Client: Which surface does this nanobody cover on its target, a DUF2442 domain-containing protein from a Planctomycetaceae bacterium?

Target: MSTLTLANSPTAVEVRISDDTLTVTLADGRVVSVPISWYPRLSHALPQHRSIWEFIGRGHGIHWPELDEDISVENLLLGQPSGEGARSFSRWKQWYREKLIEQDAAANGGPAPPPGNSGVTAGTPSVS

Starting nanobody: EVQLVESGGGLVQAGGSLRLSCVASGIFRLSQVVAWYRQPPGNERDWVATINGAVPTYADSVKGRFTVSRDNAKNTLYLQMNSLEPEDTATYYCWDKKTKIWGQGTLVTVSS

Folding the sequences together gives this model.
Amino acid sequence: MSTLTLANSPTAVEVRISDDTLTVTLADGRVVSVPISWYPRLSHALPQHRSIWEFIGRGHGIHWPELDEDISVENLLLGQPSGEGARSFSRWKQWYREKLIEQDAAANGGPAPPPGNSGVTAGTPSVS
Amino acid sequence: EVQLVESGGGLVQAGGSLRLSCVASGIFRLSQVVAWYRQPPGNERDWVATINGAVPTYADSVKGRFTVSRDNAKNTLYLQMNSLEPEDTATYYCWDKKTKIWGQGTLVTVSS
Repeated sequence: MSTLTLANSPTAVEVRISDDTLTVTLADGRVVSVPISWYPRLSHALPQHRSIWEFIGRGHGIHWPELDEDISVENLLLGQPSGEGARSFSRWKQWYREKLIEQDAAANGGPAPPPGNSGVTAGTPSVS
Repeated sequence: EVQLVESGGGLVQAGGSLRLSCVASGIFRLSQVVAWYRQPPGNERDWVATINGAVPTYADSVKGRFTVSRDNAKNTLYLQMNSLEPEDTATYYCWDKKTKIWGQGTLVTVSS
């Protein structure tokens, strides 16, 4: 197996995601764009869940907490799409479907609406 | 604890513009990920836009017309809404991912 030496693996400093593209800006100034279809979980997910991401490993990875998906910046640079197999993806789709059912009213476009006494129940002010 | 307060809603004619604001009360700071949702009368709540740090993502129905932004010094999330149409009539809510708190909402009515 030939592995390119990435002795200076740069970190991600910005992520942009659209319906068809994942774009990552690196600390060394490079911009890498890949099709979202490389990542079955991102392709399948609702756009609002794709928009919720965070850096992990000090920018060496990107995590989507609503999707339980991690992407390595090194793998992006190597041109490596997701290695997820069909069985693993099927189990994840079932998990995601159940997650959406639990979030039901919110999931078709976002989280569930607040209760009918909104403002009083949600975020009662705490003033110090 | 934490309360999110939206403002800036009102009645506007089609083609007009409004700027919505959402501020977290007290000493709490808006999180890395904050979002706008809207609920049209008699309909389910729809996602409008998310800002993750400084990076926005938009629902297709508002791309090119709406701009989400944040001002960390003012602890405020904004939604600039241009080229408003009657279909944009809804109660608009902000949402903070860290606290999972919704605001009370601000009503936007777009008349023809």

Consultant: Numbering each chain sequentially, it covers the target's helical P47, Q48 and S51, the adjoining I52 and W53, strand residues E14 and R16, and a proline-rich stretch around P111. The structures and binding changes discussed here are all computed predictions, unconfirmed by measurement.

Client: Each trial mutates the best design so far, the template. Is binding enhanced by N52S?

Consultant: No, it is predicted to be greatly diminished. In CDR2, the binder's N52 hydrogen-bonds to the backbone of target S51 and W53 and rests against W53. With serine, no reliable binding pose emerges, perhaps because it is too short to bridge those backbone groups.

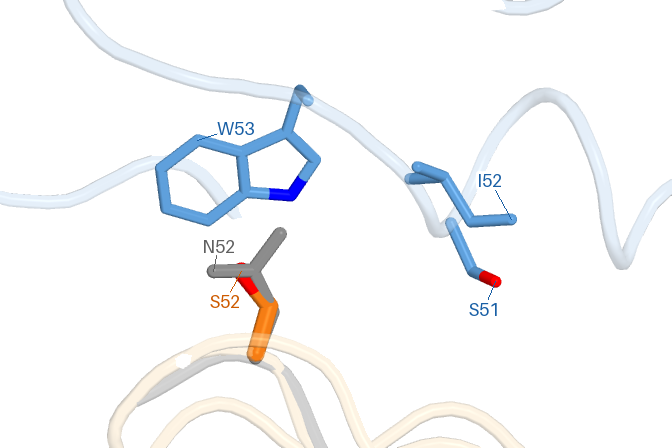
N52S is overlaid on the template's pose, with the old side chain gray, the new one orange, and target S51, I52 and W53 blue. Each close-up shows one of several predicted models, with close polar atoms joined by dashes; the description keeps to bonds found in a majority of the models.

Client: If we introduce K97S, should we expect improvement?

Consultant: Yes, a large improvement is expected. The CDR3 lysine lies against target I52, whereas serine makes no lasting contact. The binder shifts, bringing its V33 onto I52 and its K100 into a salt bridge with target E66. Removing a long, charged side chain from beside a hydrophobic residue may allow a better fit. K97S joins the template.

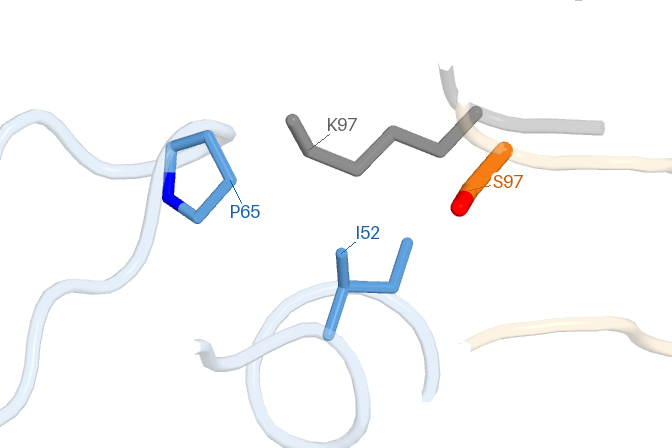
K97S is shown with target I52 and P65.

Client: Would Q32F impair recognition of the target, or aid it?

Consultant: Neither; predicted recognition stays about steady. Q32 in CDR1 only grazes target W53, while phenylalanine lies against W53, E54 and F55, and a shift brings binder W47 onto target S51. The contacts don't explain why this extra packing brings no gain. The template keeps Q32.

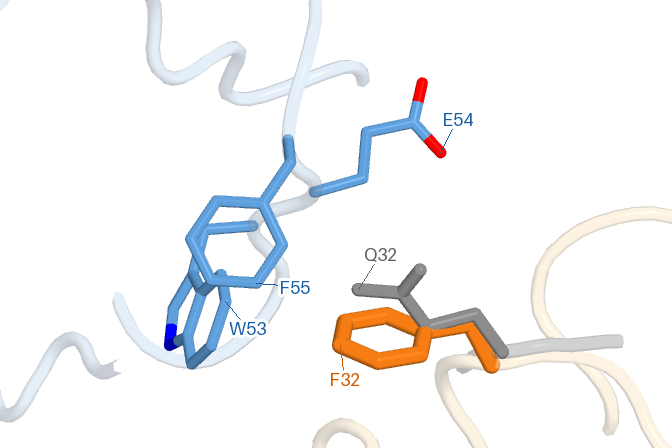
Q32F is shown with target W53, E54 and F55.

Client: Quick question: does T57N make it bind better?

Consultant: Yes, predicted binding goes up. Both side chains at this CDR2 position pack against target S51, but asparagine adds a hydrogen bond to the backbone of target I17, which its longer reach probably allows. The pose adjusts, and binder W102 gains packing against target P111 and A112. The template now carries K97S and T57N.

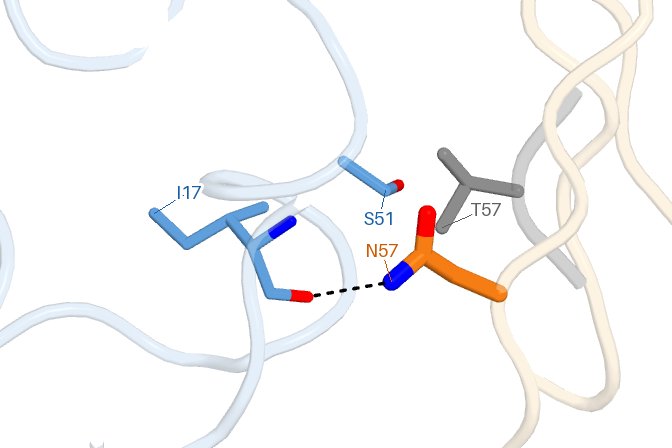
T57N is shown with target I17 and S51.

Client: Would you classify T99H as affinity-enhancing, affinity-reducing or neutral?

Consultant: Affinity-reducing, by prediction. Neither residue at this CDR3 position holds a contact with the target, so the effect seems indirect. As the pose moves, the binder loses K100's salt bridge to target E66, V55's packing against W53 and W102's against A112. T99 stays.

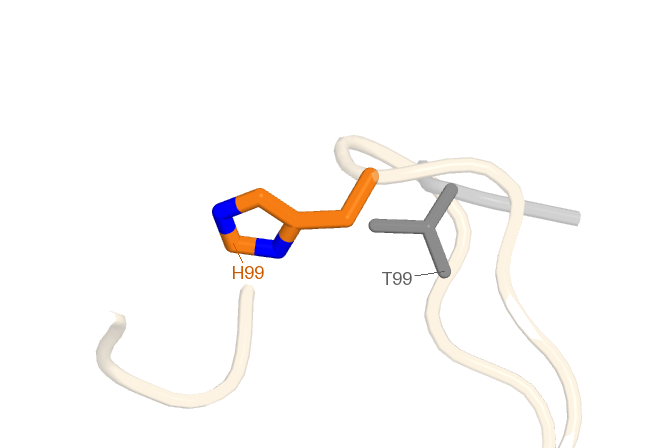
T99H is shown with no target residue near enough to draw.

Client: Does P56G favour or disfavour binding?

Consultant: It disfavours binding in the model. P56 in CDR2 only brushes target R16, and glycine has no steady contact. The binder shifts, its V55 leaving target W53 and its W102 leaving target P111. Proline's rigid ring may help hold the loop in shape, and the template retains it.

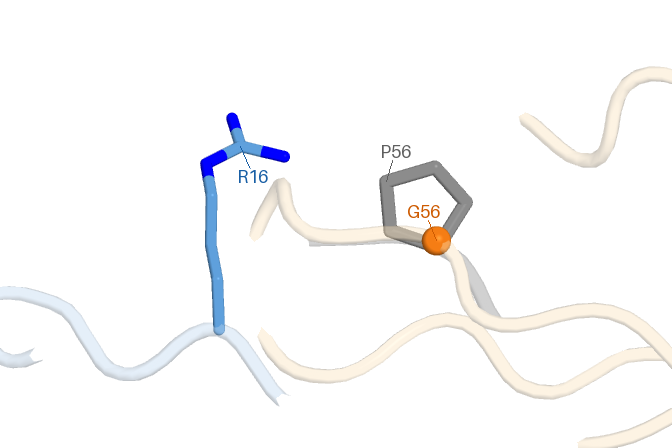
P56G is shown with target R16.

Client: Is binding enhanced by N52V?

Consultant: No, predicted binding is sharply diminished, and no dependable pose is found. Valine's branched, nonpolar side chain cannot replace asparagine's hydrogen bonds to the backbone of target S51 and W53, which probably accounts for the loss.

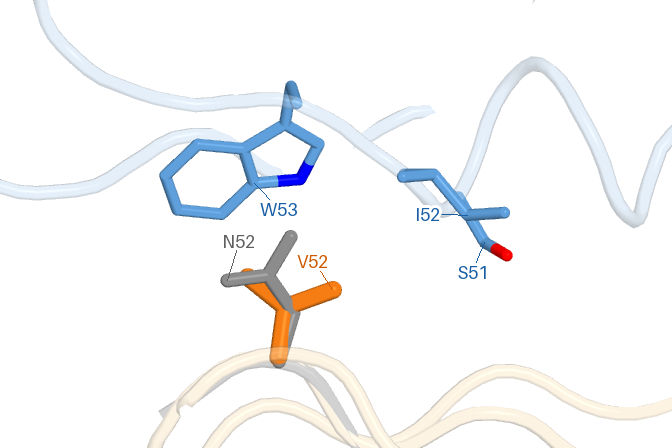
N52V is overlaid on the template's pose beside target S51, I52 and W53.

Client: Should we expect the binder to improve with T50Q?

Consultant: No, expect a steep decline. T50 in CDR2 both hydrogen-bonds to and packs against target S51, while the glutamine variant cannot be placed with confidence. Glutamine can form hydrogen bonds too, so its extra length is the likelier problem at such close range.

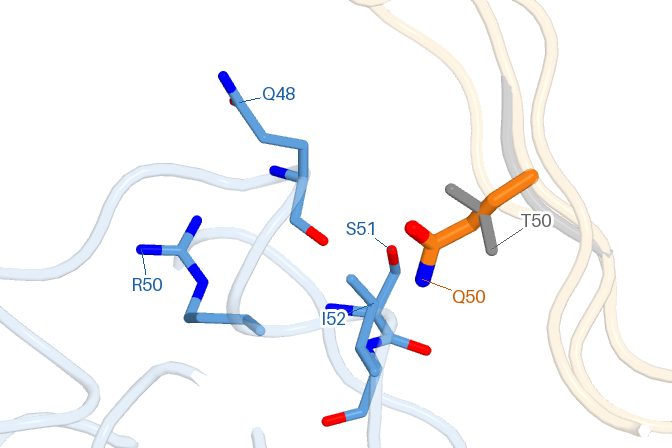
T50Q is overlaid on the template's pose beside target Q48, R50, S51 and I52.

Client: Would N52D aid recognition or impair it?

Consultant: Recognition is predicted to be severely impaired, with no convincing pose. Aspartate has nearly asparagine's shape, but swaps the amide's hydrogen-bond donor for a negatively charged oxygen. That suggests the target backbone at S51 and W53 needs a neutral partner able to donate as well as accept.

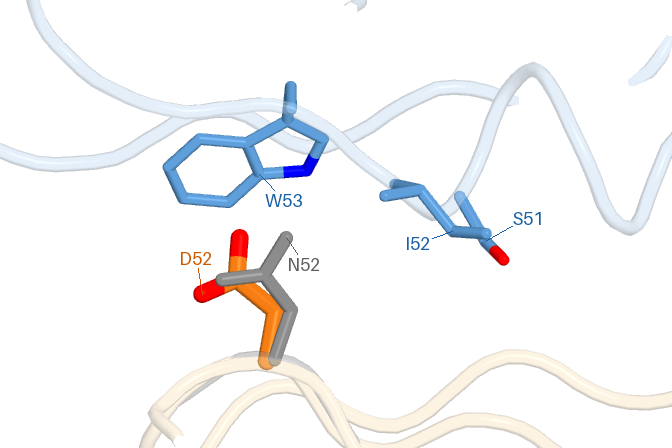
N52D is overlaid on the template's pose beside target S51, I52 and W53.

Client: Does N57S make it bind better?

Consultant: No, it is predicted to bind far worse. Serine loses the bond to the target's I17 backbone and only skims S51, while binder W102 slips off target P111 and A112. Polarity alone seems insufficient without the reach.

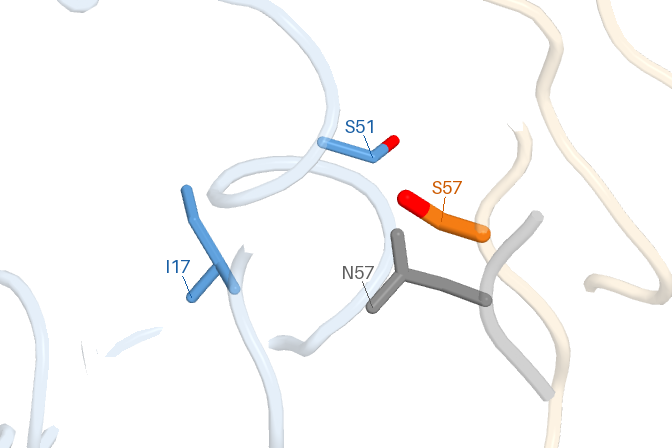
N57S is shown with target I17 and S51.

Client: How would you classify N57R's effect on affinity?

Consultant: Strongly affinity-reducing, as modelled. Asparagine fits between target I17 and S51, but arginine yields no trustworthy pose. Its long side chain may crowd that space, and its positive charge may sit poorly near target R16.

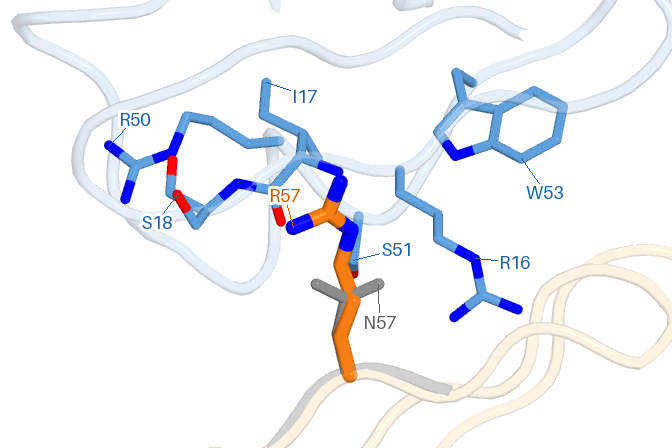
N57R is overlaid on the template's pose beside target R16, I17, S18, R50, S51 and W53.

Client: Comment on whether N57G favours or disfavours binding.

Consultant: It heavily disfavours predicted binding. Lacking a side chain, glycine gives up the contacts with target I17 and S51. The effect spreads as the pose changes: binder N52 loses its bond to the S51 backbone, and binder W102 leaves target P111 and A112.

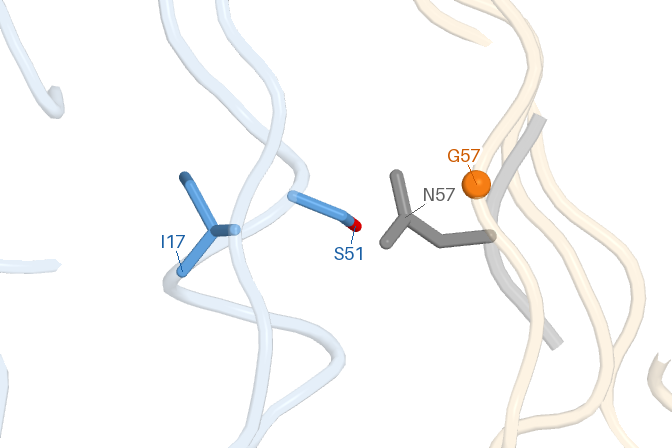
N57G is shown with target I17 and S51.

Client: Does N52F enhance binding?

Consultant: No, computed binding is greatly diminished, and no credible pose remains. An aromatic ring could in principle stack on target W53, but it cannot supply asparagine's hydrogen bonds to the target backbone and is probably too bulky here.

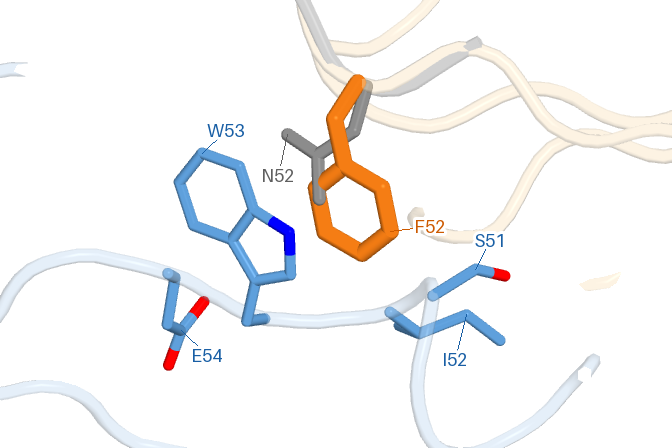
N52F is overlaid on the template's pose beside target S51, I52, W53 and E54.

Client: If we introduce N57L, should the binder improve?

Consultant: No, expect a decline, though a smaller one than with serine, arginine or glycine. Leucine keeps the packing against target S51 and adds P47, but loses the I17 bond, and the shift takes binder W102 off target P111 and A112. Being close to asparagine in size, it may fill the space while missing the polar link.

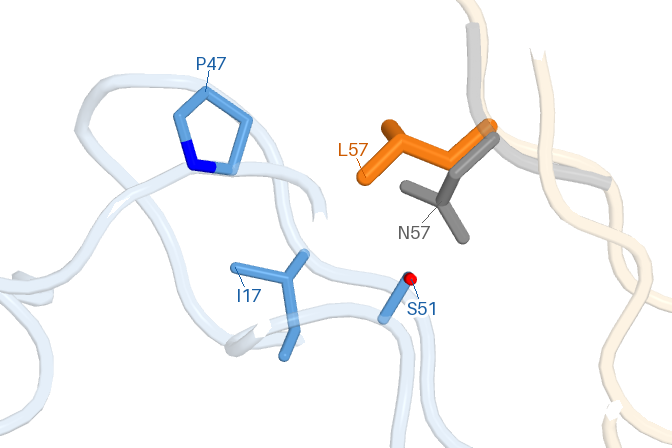
N57L is shown with target I17, P47 and S51.

Client: Would V55T impair recognition, improve it or leave it steady?

Consultant: Modelled recognition is impaired. V55 in CDR2 nestles against target E14, R16 and W53, while threonine keeps only R16, and binder W102 shifts away from target P111. The two side chains are similar in shape, so trading a methyl for a hydroxyl likely weakens nonpolar packing. Even charged residues such as E14 and R16 offer hydrocarbon stems to lean on.

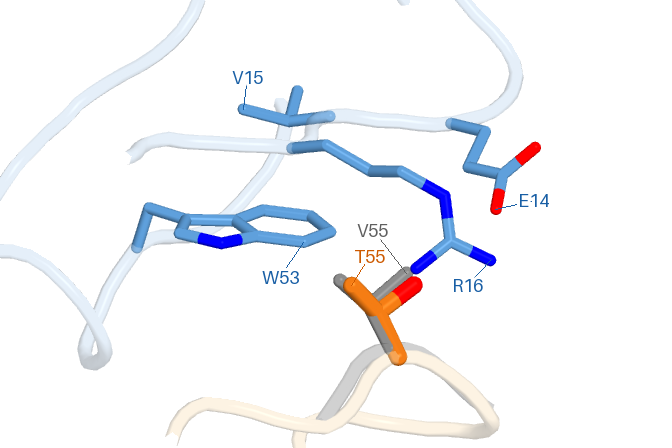
V55T is shown with the template laid onto the new pose, beside target E14, V15, R16 and W53.

Client: Does N52S improve binding now that the template carries K97S and T57N?

Consultant: No, it is again predicted to bind far worse, with no reliable pose. The gains elsewhere apparently cannot make up for losing asparagine's bonds to the backbone of target S51 and W53.

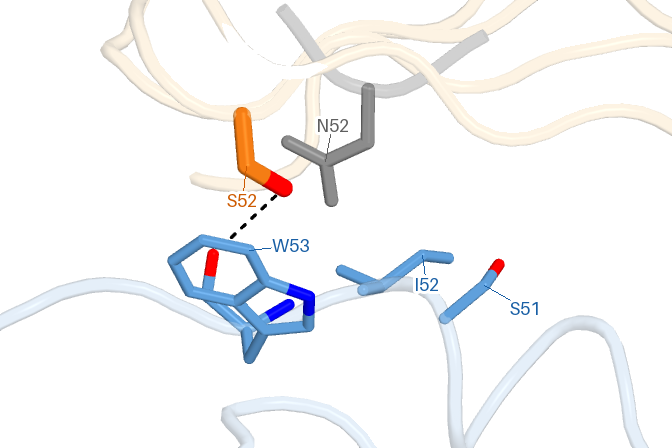
N52S is shown with target S51, I52 and W53.

Client: Is P56K affinity-enhancing, affinity-reducing or neutral?

Consultant: Affinity-reducing, in the prediction. Proline's light touch on target R16 goes, and lysine finds no stable partner. In the altered pose, binder K98 gains a salt bridge with target E54, but binder W102 loses target A112. Since glycine also falls short here, proline's restraint on the loop is plausibly what matters.

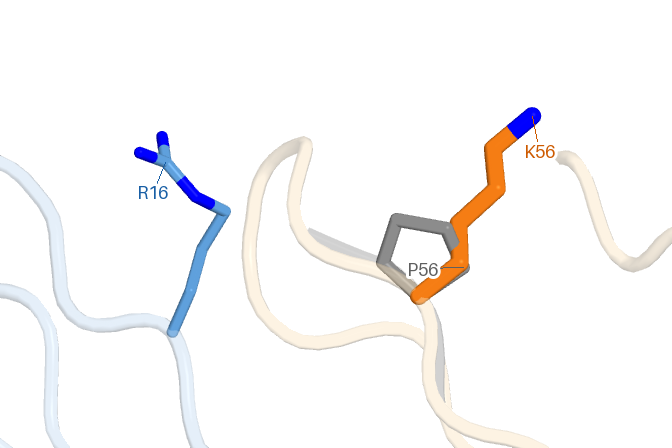
P56K is shown with target R16.

Client: Which design comes out best overall?

Consultant: The one carrying K97S and T57N. It is predicted to bind far better than the start, although its modelled interface carries only moderate confidence.

Final nanobody: EVQLVESGGGLVQAGGSLRLSCVASGIFRLSQVVAWYRQPPGNERDWVATINGAVPNYADSVKGRFTVSRDNAKNTLYLQMNSLEPEDTATYYCWDSKTKIWGQGTLVTVSS

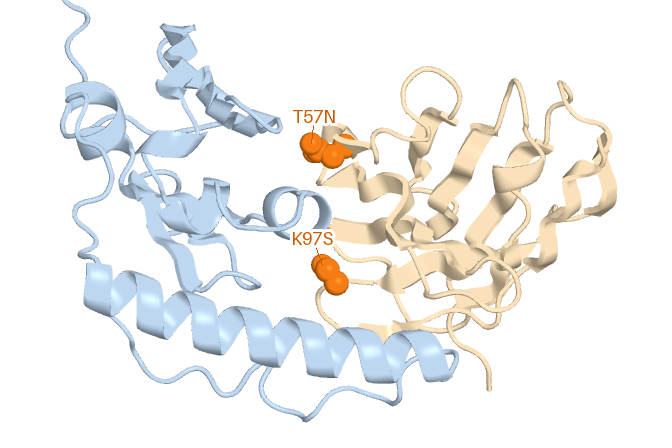
The whole final complex is shown with the target pale blue, the binder pale orange, and the K97S and T57N side chains as orange spheres.

Client: So what does this target want from a binder?

Consultant: The predictions favour compact, neutral hydrogen-bonding side chains in CDR2: T50 against target S51, N52 on the backbone of S51 and W53, and N57 reaching the backbone of I17. Beside them, they favour nonpolar V55 against target E14, R16 and W53, and proline at binder position 56, probably for loop shape.

In CDR3, they prefer a small serine to lysine at 97, with binder V33 and W95 covering target I52 and binder K100 pairing with target E66. The framework adds W47 against target P47 and Q48, R45 against P111, and W102 against P111 and A112. These supporting residues are never mutated here, so their preferences are untested.

The predictions argue against replacing either CDR2 asparagine at 52 or 57 with something shorter, charged or nonpolar. They also discourage lengthening T50, making V55 polar, giving up P56 or placing histidine at 99. Extra contact alone, as with phenylalanine at 32, brings no predicted gain.